# A helical minibinder against a glutaredoxin-like protein

The target was a glutaredoxin-like protein, and the starting design was a minibinder of 64 residues.

Target sequence: SLSLSVCVCQSVMLLSGVARAVTQHCRRTPVLTLFTKELCPLCDEAKAALEPYRHRFELQEVDITRPENRVWFDRYHQHIPVFHLNGQFLMQHRVNAVLLERRLEEQPITTPN

Starting design: GYERRQEIFNMFYEYVKQYISDPMEAEDIAWEFFDEFEEQIDSESAEAIFEKFVEAFKEYRASN

Computed backbone of the complex, before any changes:
């Protein structure tokens, strides 16, 4: 079916001197970003608590102690583990299952950005 | 515990977002106030902490 296969990542701005976007509904697996470090018991507990939900999102782990992640270290080293959902802060320290479930159900993607 | 700290931070963050449109800036401000009240979290009601926070944030807004 046409509605199942097309994802438009952003507006095309080149039509009639200005791009005209053709957008379709896109269903993407949400990305949960976990800001962590090695030797972090709370981070380990968080990953275990996420296991029942792993099929509902893509997990990206960001080790804030790596040199390329210095901005995240400066922001979060006192607060890890920190969780973002699709790039926006969601929760910290321990998984709030009620909040996570609610946000996952609220993630219909009408226009990717 | 951690659940209560999460509850308090979320109260601050949601309130700051009503006045600060950039979510990253709102989050930063919420962390600054959360850190100020962290030692009181286990000894005071959430209501008392929130009232103090609102007054402190009002003063912050008046200065900025």
């Amino acid at each position: 079916s046409l509605s199942l296969s097309v994802c438009v990542c952003q507006s095309v701005m080149l039509l009639s001197g200005v791009a005209r976007a053709v957008t379709q509904h896109c269903r993407r697996t949400p990305v949960l970003t976990l800001f962590t470090k090695e030797l972090c018991p709370l981070c380990d507990e968080a990953k275990a608590a996420l296991e029942p939900y792993r099929h509902r999102f893509e997990l990206q782990e960001v080790d804030i102690t790596r040199p390329e992640n210095r901005v995240w270290f400066d922001r979060y080293h006192q607060h890890i583990p920190v969780f973002h959902l699709n790039g926006q802060f969601l929760m910290q320290h321990r998984v709030n299952a009620v909040l996570l479930e609610r946000r996952l159900e609220e993630q219909p993607i009408t226009t990717p950005n | 515990g951690y659940e209560r700290r999460q509850e308090i931070f979320n109260m601050f963050y949601e309130y700051v977002k009503q006045y600060i449109s950039d979510p990253m800036e709102a989050e930063d401000i919420a962390w600054e106030f959360f850190d100020e009240f962290e030692e009181q979290i286990d000894s005071e009601s959430a209501e008392a902490i929130f009232e103090k926070f609102v007054e402190a944030f009002k003063e912050y807004r008046a200065s900025n």

All structures and outcomes were computed rather than measured, with the effect of each edit inferred from the predicted interface.

The binder met the target with its first two helices. On helix 1, Y2 rested against target L42, H93 and R94, while Q6 hydrogen-bonded to target N96 and to the backbone of Q92 and R94. Binder F9 and Y13 both leaned on target F89.

On helix 2, M24 lay against target R75 and hydrogen-bonded to it through the binder backbone, while E27 and D28 formed salt bridges with the same arginine. E27 also hydrogen-bonded to target Y76 and nestled against Y76 and F89. Binder W31 lay across target H79, F89 and Q92.

Each mutant was made from the best design so far, the incumbent, and compared with it. Edits always refer to binder positions.

## 1. E27D+D35E

This pair of helix 2 edits was expected to reduce affinity. The mutant could not be placed on the target with confidence, so its contacts were unknown. Aspartate keeps the charge of E27 but is a methylene shorter, and may have struggled to reach target R75 and Y76. D35 had only grazed target H79, making position 27 the likelier cause, although the edits were not separated.

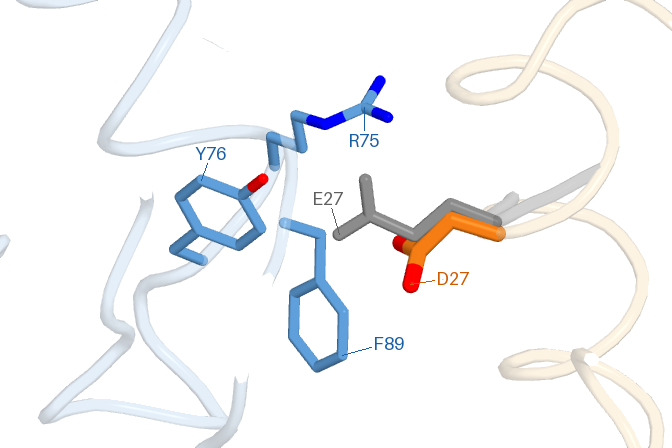
E27D laid onto the incumbent's pose near target R75, Y76 and F89, with the old side chain gray, the new one orange and target residues blue. Only one of the repeated predictions is pictured each time, with dashes for its possible hydrogen bonds; the description keeps to bonds found in a majority of the models.

## 2. P23S

P23S was also expected to reduce affinity. The proline, at the start of helix 2, had made only glancing contact with target Q88, yet the serine mutant had no reliable binding mode. Proline restricts the backbone and often suits a helix's first turn, so it may have helped position the interface residues that followed.

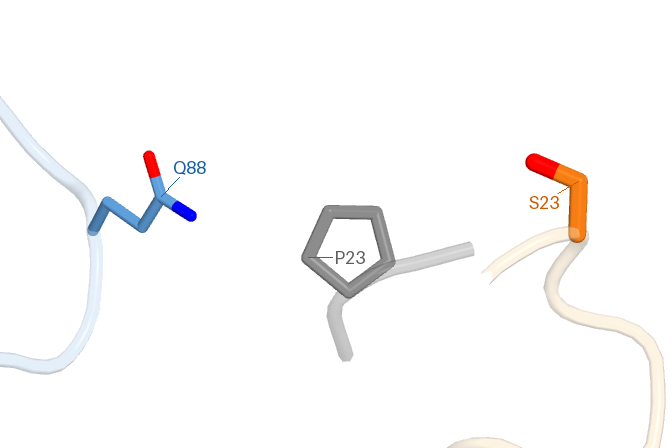
P23S superimposed on the incumbent's pose, beside target Q88.

## 3. E27A

Reduced affinity was expected for E27A. Alanine has neither the carboxylate that engaged target R75 and Y76 nor the length that brought glutamate against Y76 and F89. Losing these features plausibly explained why no dependable complex emerged.

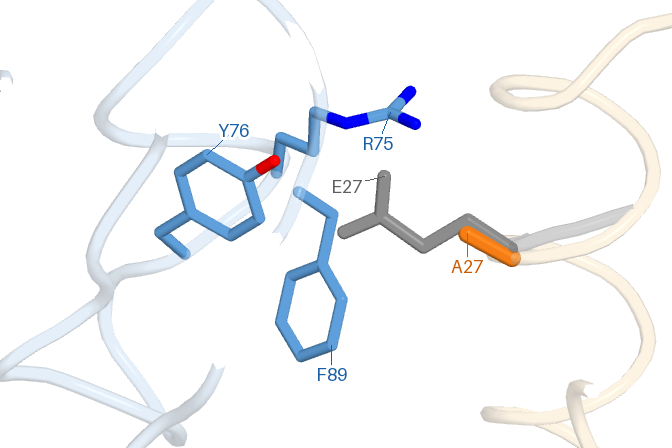
E27A overlaid on the incumbent's pose, with target R75, Y76 and F89.

## 4. W31Y

W31Y was expected to reduce affinity, leaving the starting design as the incumbent. Tryptophan had spanned target H79, F89 and Q92, whereas the placement of the tyrosine mutant was uncertain. In this background, the broad indole ring may have been needed to seat helix 2.

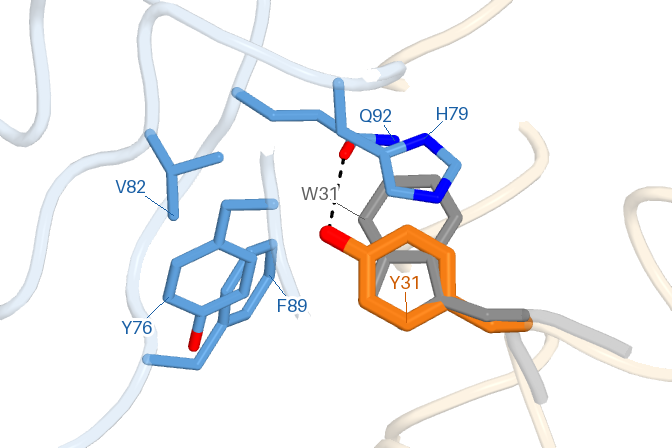
W31Y among target Y76, H79, V82, F89 and Q92.

## 5. Q6D

Q6D was expected to enhance affinity greatly, and the mutant became the incumbent. Glutamine had reached from helix 1 to target N96 and the backbone of Q92 and R94. Aspartate instead sat against target Q92 and H93 and hydrogen-bonded to both. Elsewhere, binder W31 lost its contact with target F89.

A short carboxylate is a strong hydrogen-bond acceptor with little flexibility to lose on binding. It probably suited the donors of this stretch of the target, where R94 also supplied a positive charge.

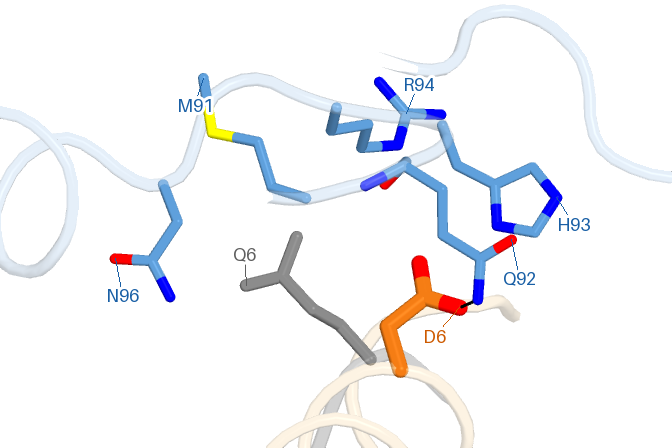
Q6D beside target M91, Q92, H93, R94 and N96.

## 6. P23Q

A large reduction in affinity was expected from P23Q. In the new incumbent, the proline rested against target Q88, but with glutamine the binder found no convincing orientation. A flexible polar chain apparently could not replace the ring's compact surface, its backbone restraint, or both.

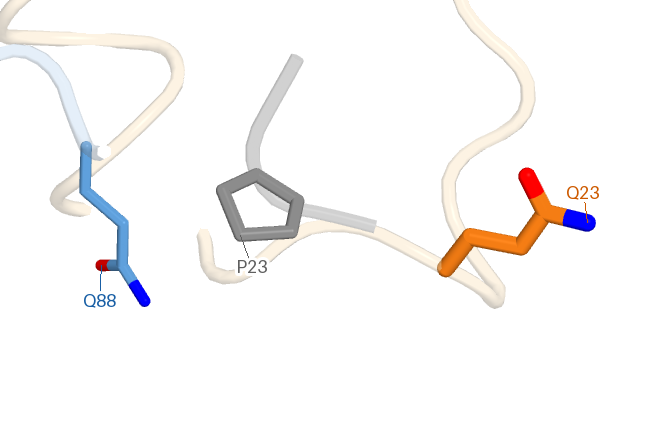
P23Q laid onto the incumbent's pose, next to target Q88.

## 7. N10Y+M24D

Together, N10Y and M24D were expected to reduce affinity. On helix 1, N10 had only brushed target L90 and L99, while tyrosine lay against F89 and M91 and hydrogen-bonded to the Q92 backbone. On helix 2, M24 had rested on target W72 and R75, while aspartate merely skimmed R75 and G87.

The loss of methionine's nonpolar surface may have outweighed the new contacts, or the tyrosine may have carried its own cost. Neither edit was tested alone.

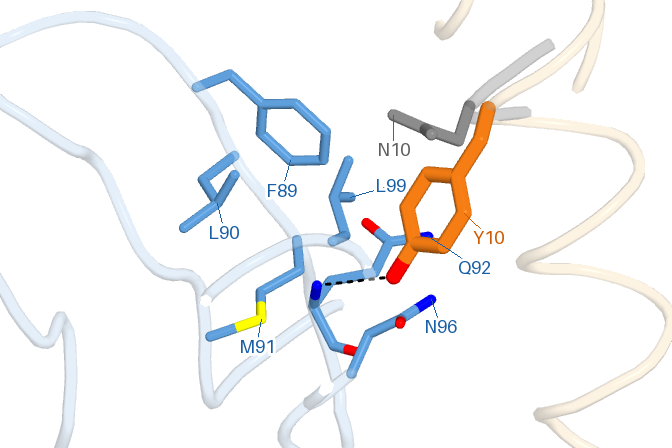
N10Y with target F89, L90, M91, Q92, N96 and L99.

## 8. W31Y

Made again in the design carrying D6, W31Y was expected to enhance affinity and was carried forward. Tyrosine kept tryptophan's contacts with target H79 and Q92 and added a hydrogen bond to Q92. Binder D6 no longer pressed against Q92 but still hydrogen-bonded to it.

Only Q6D distinguished this mutant from mutant 4. After that edit, W31 had already left target F89, so a smaller ring perhaps had less to lose and could profit from its hydroxyl. The same substitution thus had opposite predicted effects in two nearly identical backgrounds.

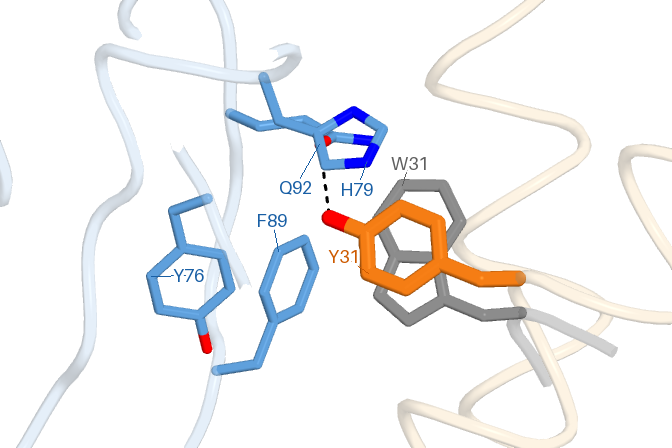
W31Y with target Y76, H79, F89 and Q92.

## 9. E27I

The E27I edit was expected to reduce affinity. Isoleucine kept contact with target F89 but gave up the salt bridge to R75 and the interactions with Y76. Binder Y31 came to lean on target Y76 instead of Q92, binder P23 left target Q88, and binder E14 lost a salt bridge to target R103. Nonpolar bulk seemed to replace only part of what glutamate provided.

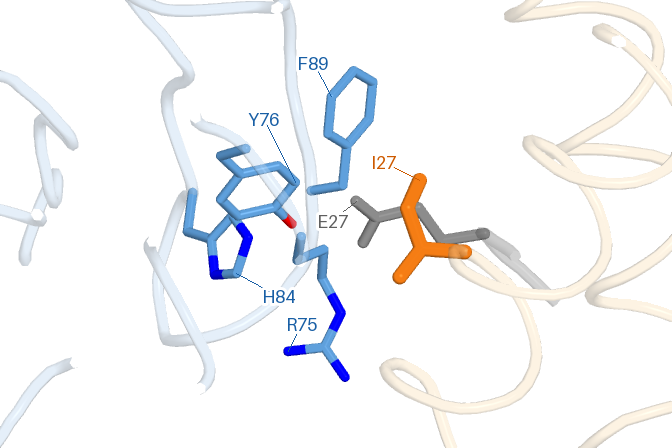
E27I facing target R75, Y76, H84 and F89.

## 10. P23N

P23N was expected to reduce affinity sharply. Where proline had lain against target Q88, no trustworthy contacts could be assigned to asparagine. Serine, glutamine and asparagine had now all fared worse despite their different lengths, suggesting that proline's rigid, nonpolar ring was what mattered.

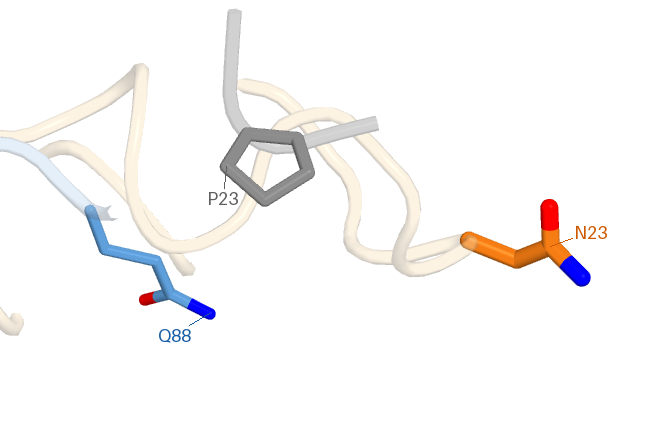
P23N superimposed on the incumbent's pose, near target Q88.

## 11. Y13E+Y31Q

Greatly reduced affinity was expected for Y13E+Y31Q, and the mutant's position on the target was unresolved. The edits removed an aromatic ring from each interface helix: Y13 had leaned on target F89, and Y31 on target H79 and Q92. Flexible polar chains were probably poor substitutes for these flat surfaces, though the loss could not be divided between them.

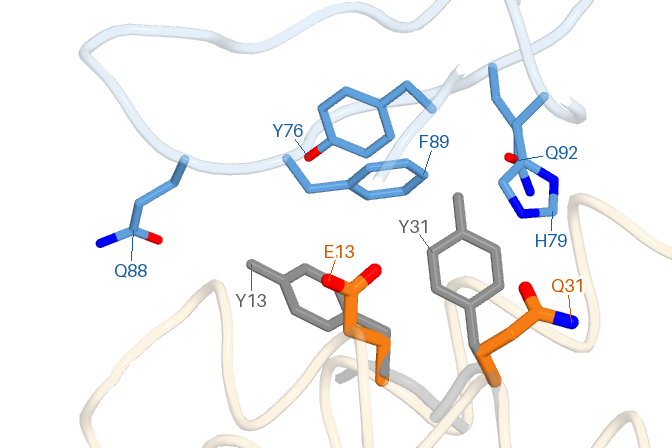
Y13E+Y31Q overlaid on the incumbent's pose, with target Y76, H79, Q88, F89 and Q92.

## 12. D28N

D28N was expected to reduce affinity severely. Aspartate had formed a salt bridge from helix 2 to target R75, and the mutant yielded no credible complex. Because asparagine has nearly the same shape but is neutral, the result pointed to a need for the negative charge.

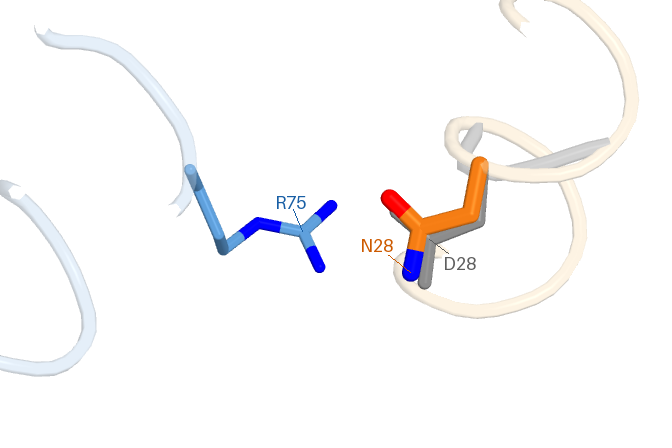
D28N laid onto the incumbent's pose, beside target R75.

## 13. D6N

For D6N, the expected reduction in affinity was again large. Aspartate had hydrogen-bonded to target Q92 and H93, whereas the asparagine mutant could not be positioned reliably. The amide removes the charge and turns an acceptor into a donor, so the benefit of Q6D probably depended on the carboxylate and not simply on a shorter chain.

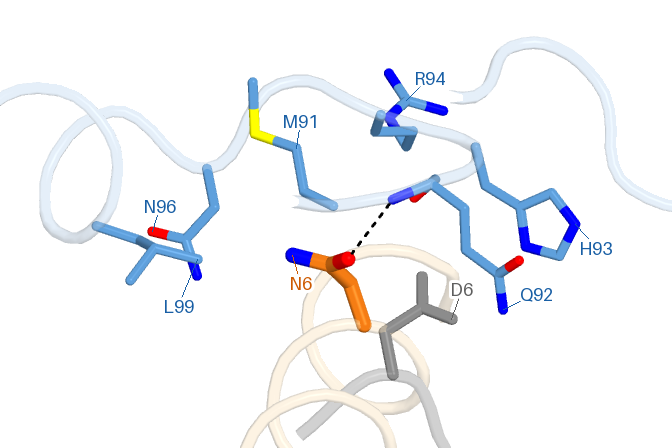
D6N near target M91, Q92, H93, R94, N96 and L99.

## 14. Y31L

Y31L was expected to reduce affinity substantially. Leucine lay against target R75, abandoning tyrosine's contacts with H79 and Q92, including the hydrogen bond. Hydrophobicity alone appeared insufficient at a site that suited a longer, flat ring with a polar tip.

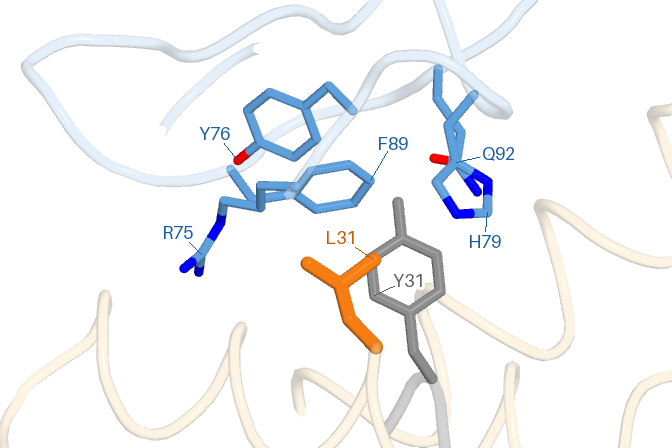
Y31L among target R75, Y76, H79, F89 and Q92.

## 15. D6S+N10T

These helix 1 edits were expected to reduce affinity greatly. Serine kept the hydrogen bond to target H93 but lost the one to Q92, along with the close fit against H93. N10 had grazed target L90, and threonine made only faint contact with F89, L90, M91 and L99. Binder F9 now rested against target Q92, while binder Y31 ceased to do so. The result agreed with a need for aspartate at position 6, although N10T may have contributed.

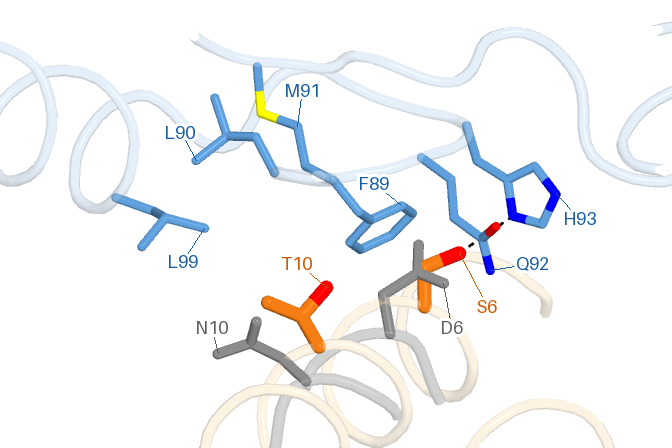
D6S+N10T with target F89, L90, M91, Q92, H93 and L99.

## 16. R5E+E38K

R5E+E38K was expected to enhance affinity, and this mutant took over as the incumbent. Neither position 5 on helix 1 nor position 38 on helix 2 had a persistent target contact before or after, and binder E14 lost its salt bridge to target R103. The contacts therefore did not explain the gain. The opposing reversals preserved net charge, but its redistribution may have favored the binder's fold or its approach to the target.

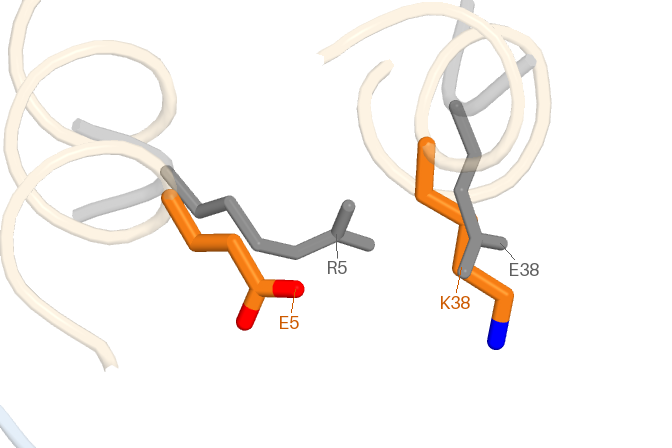
R5E+E38K, with no target residue close enough to be drawn.

## 17. F9N+Y31N

A steep reduction in affinity was expected with F9N+Y31N. Binder F9 had lain against target F89, and binder Y31 against target H79 and Q92. With small amides in place of both rings, no well-defined complex was predicted. Lost aromatic surface was a likely cause, but the share due to F9N was not isolated.

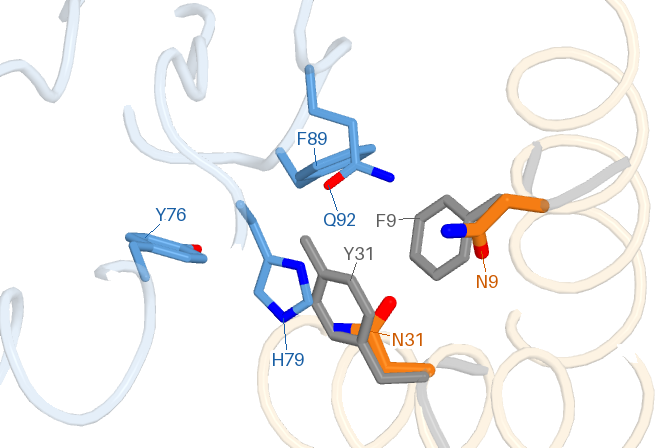
F9N+Y31N superimposed on the incumbent's pose, with target Y76, H79, F89 and Q92.

## 18. E27Y

E27Y was expected to reduce affinity strongly, and the mutant's binding mode was uncertain. Although target Y76 and F89 offered aromatic neighbors, tyrosine could not replace the salt bridge to R75 and may have been too bulky. With aspartate, alanine and isoleucine also disfavored, the site appeared to need both the charge and the reach of glutamate.

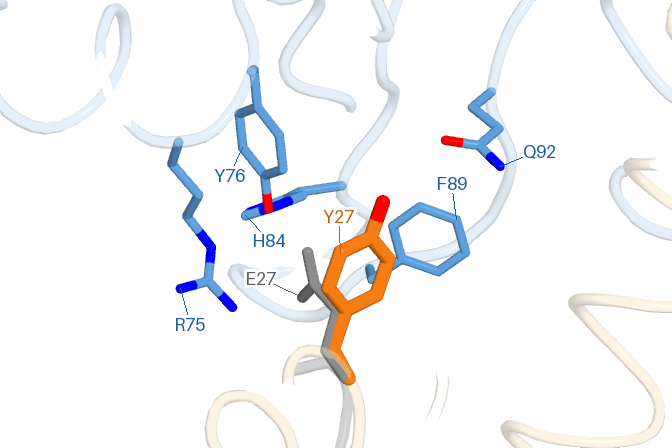
E27Y overlaid on the incumbent's pose, near target R75, Y76, H84, F89 and Q92.

## 19. V16A+Q18E

Enhanced affinity was expected for V16A+Q18E, and both edits were kept. Neither helix 1 position made lasting contact with the target in either design, so the interface offered no explanation. Alanine favors helices more than valine does, and glutamate added negative charge to a binder facing an arginine-bearing site, but either benefit remained conjecture.

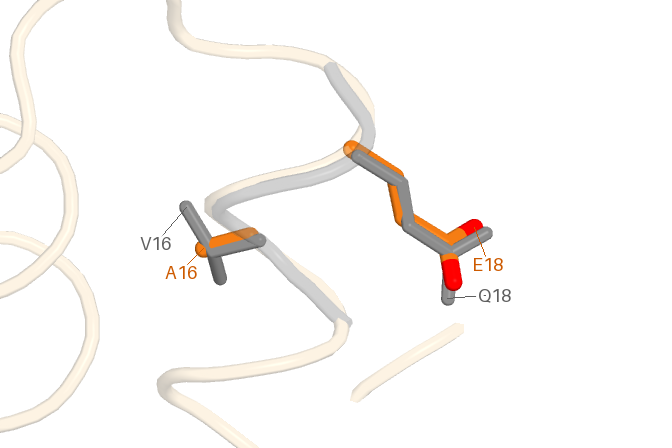
V16A+Q18E, with no target residue near enough to be shown.

## The best design

Mutant 19 was the best design overall. It carried R5E+Q6D+V16A+Q18E+W31Y+E38K, which together were expected to enhance affinity greatly over the starting design.

Final sequence: GYEREDEIFNMFYEYAKEYISDPMEAEDIAYEFFDEFKEQIDSESAEAIFEKFVEAFKEYRASN

Its interface was predicted with confidence. Of the edited positions, only 6 and 31 steadily touched the target, and both hydrogen-bonded to target Q92.

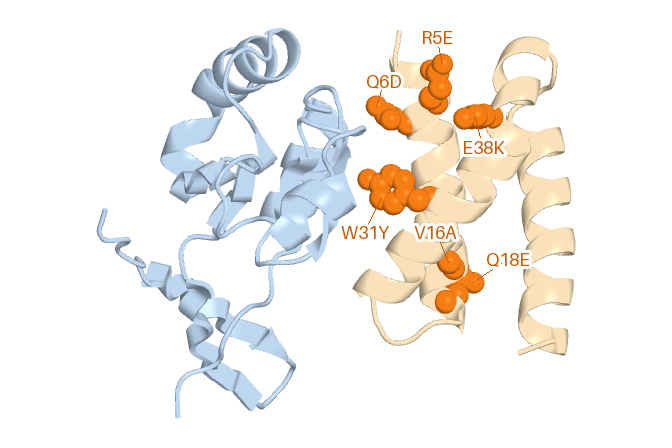
The whole final complex, with the target pale blue, the binder pale orange and side chains that differ from the start as orange spheres.

## What this target wants from a binder

The predictions favored precisely placed acidic side chains: aspartate at binder position 6 for target Q92 and H93, glutamate at 27 for target R75 and Y76, and aspartate at 28 for R75. Even the matching neutral amides were strongly disfavored at 6 and 28, and shorter, nonpolar or aromatic replacements all fared worse at 27.

They also favored aromatic surface beside these charges. Tyrosine at binder position 31 suited target H79 and Q92, though it surpassed tryptophan only once D6 was present. Binder F9 and Y13 covered target F89, with Y13 also hydrogen-bonding to Q88, and binder M24 lay against target W72 and R75. The case for keeping F9, Y13 and M24 rested on their contacts and on paired edits. Binder Y2, against target L42 and H93, was never varied.

Proline was preferred at binder position 23, next to target Q88, and edits away from the contact surface could add predicted affinity. The changes to avoid, according to the predictions, were neutralizing the acids at 6, 27 and 28, replacing that proline with a polar residue, and trading the interface rings for aliphatic or flexible polar side chains.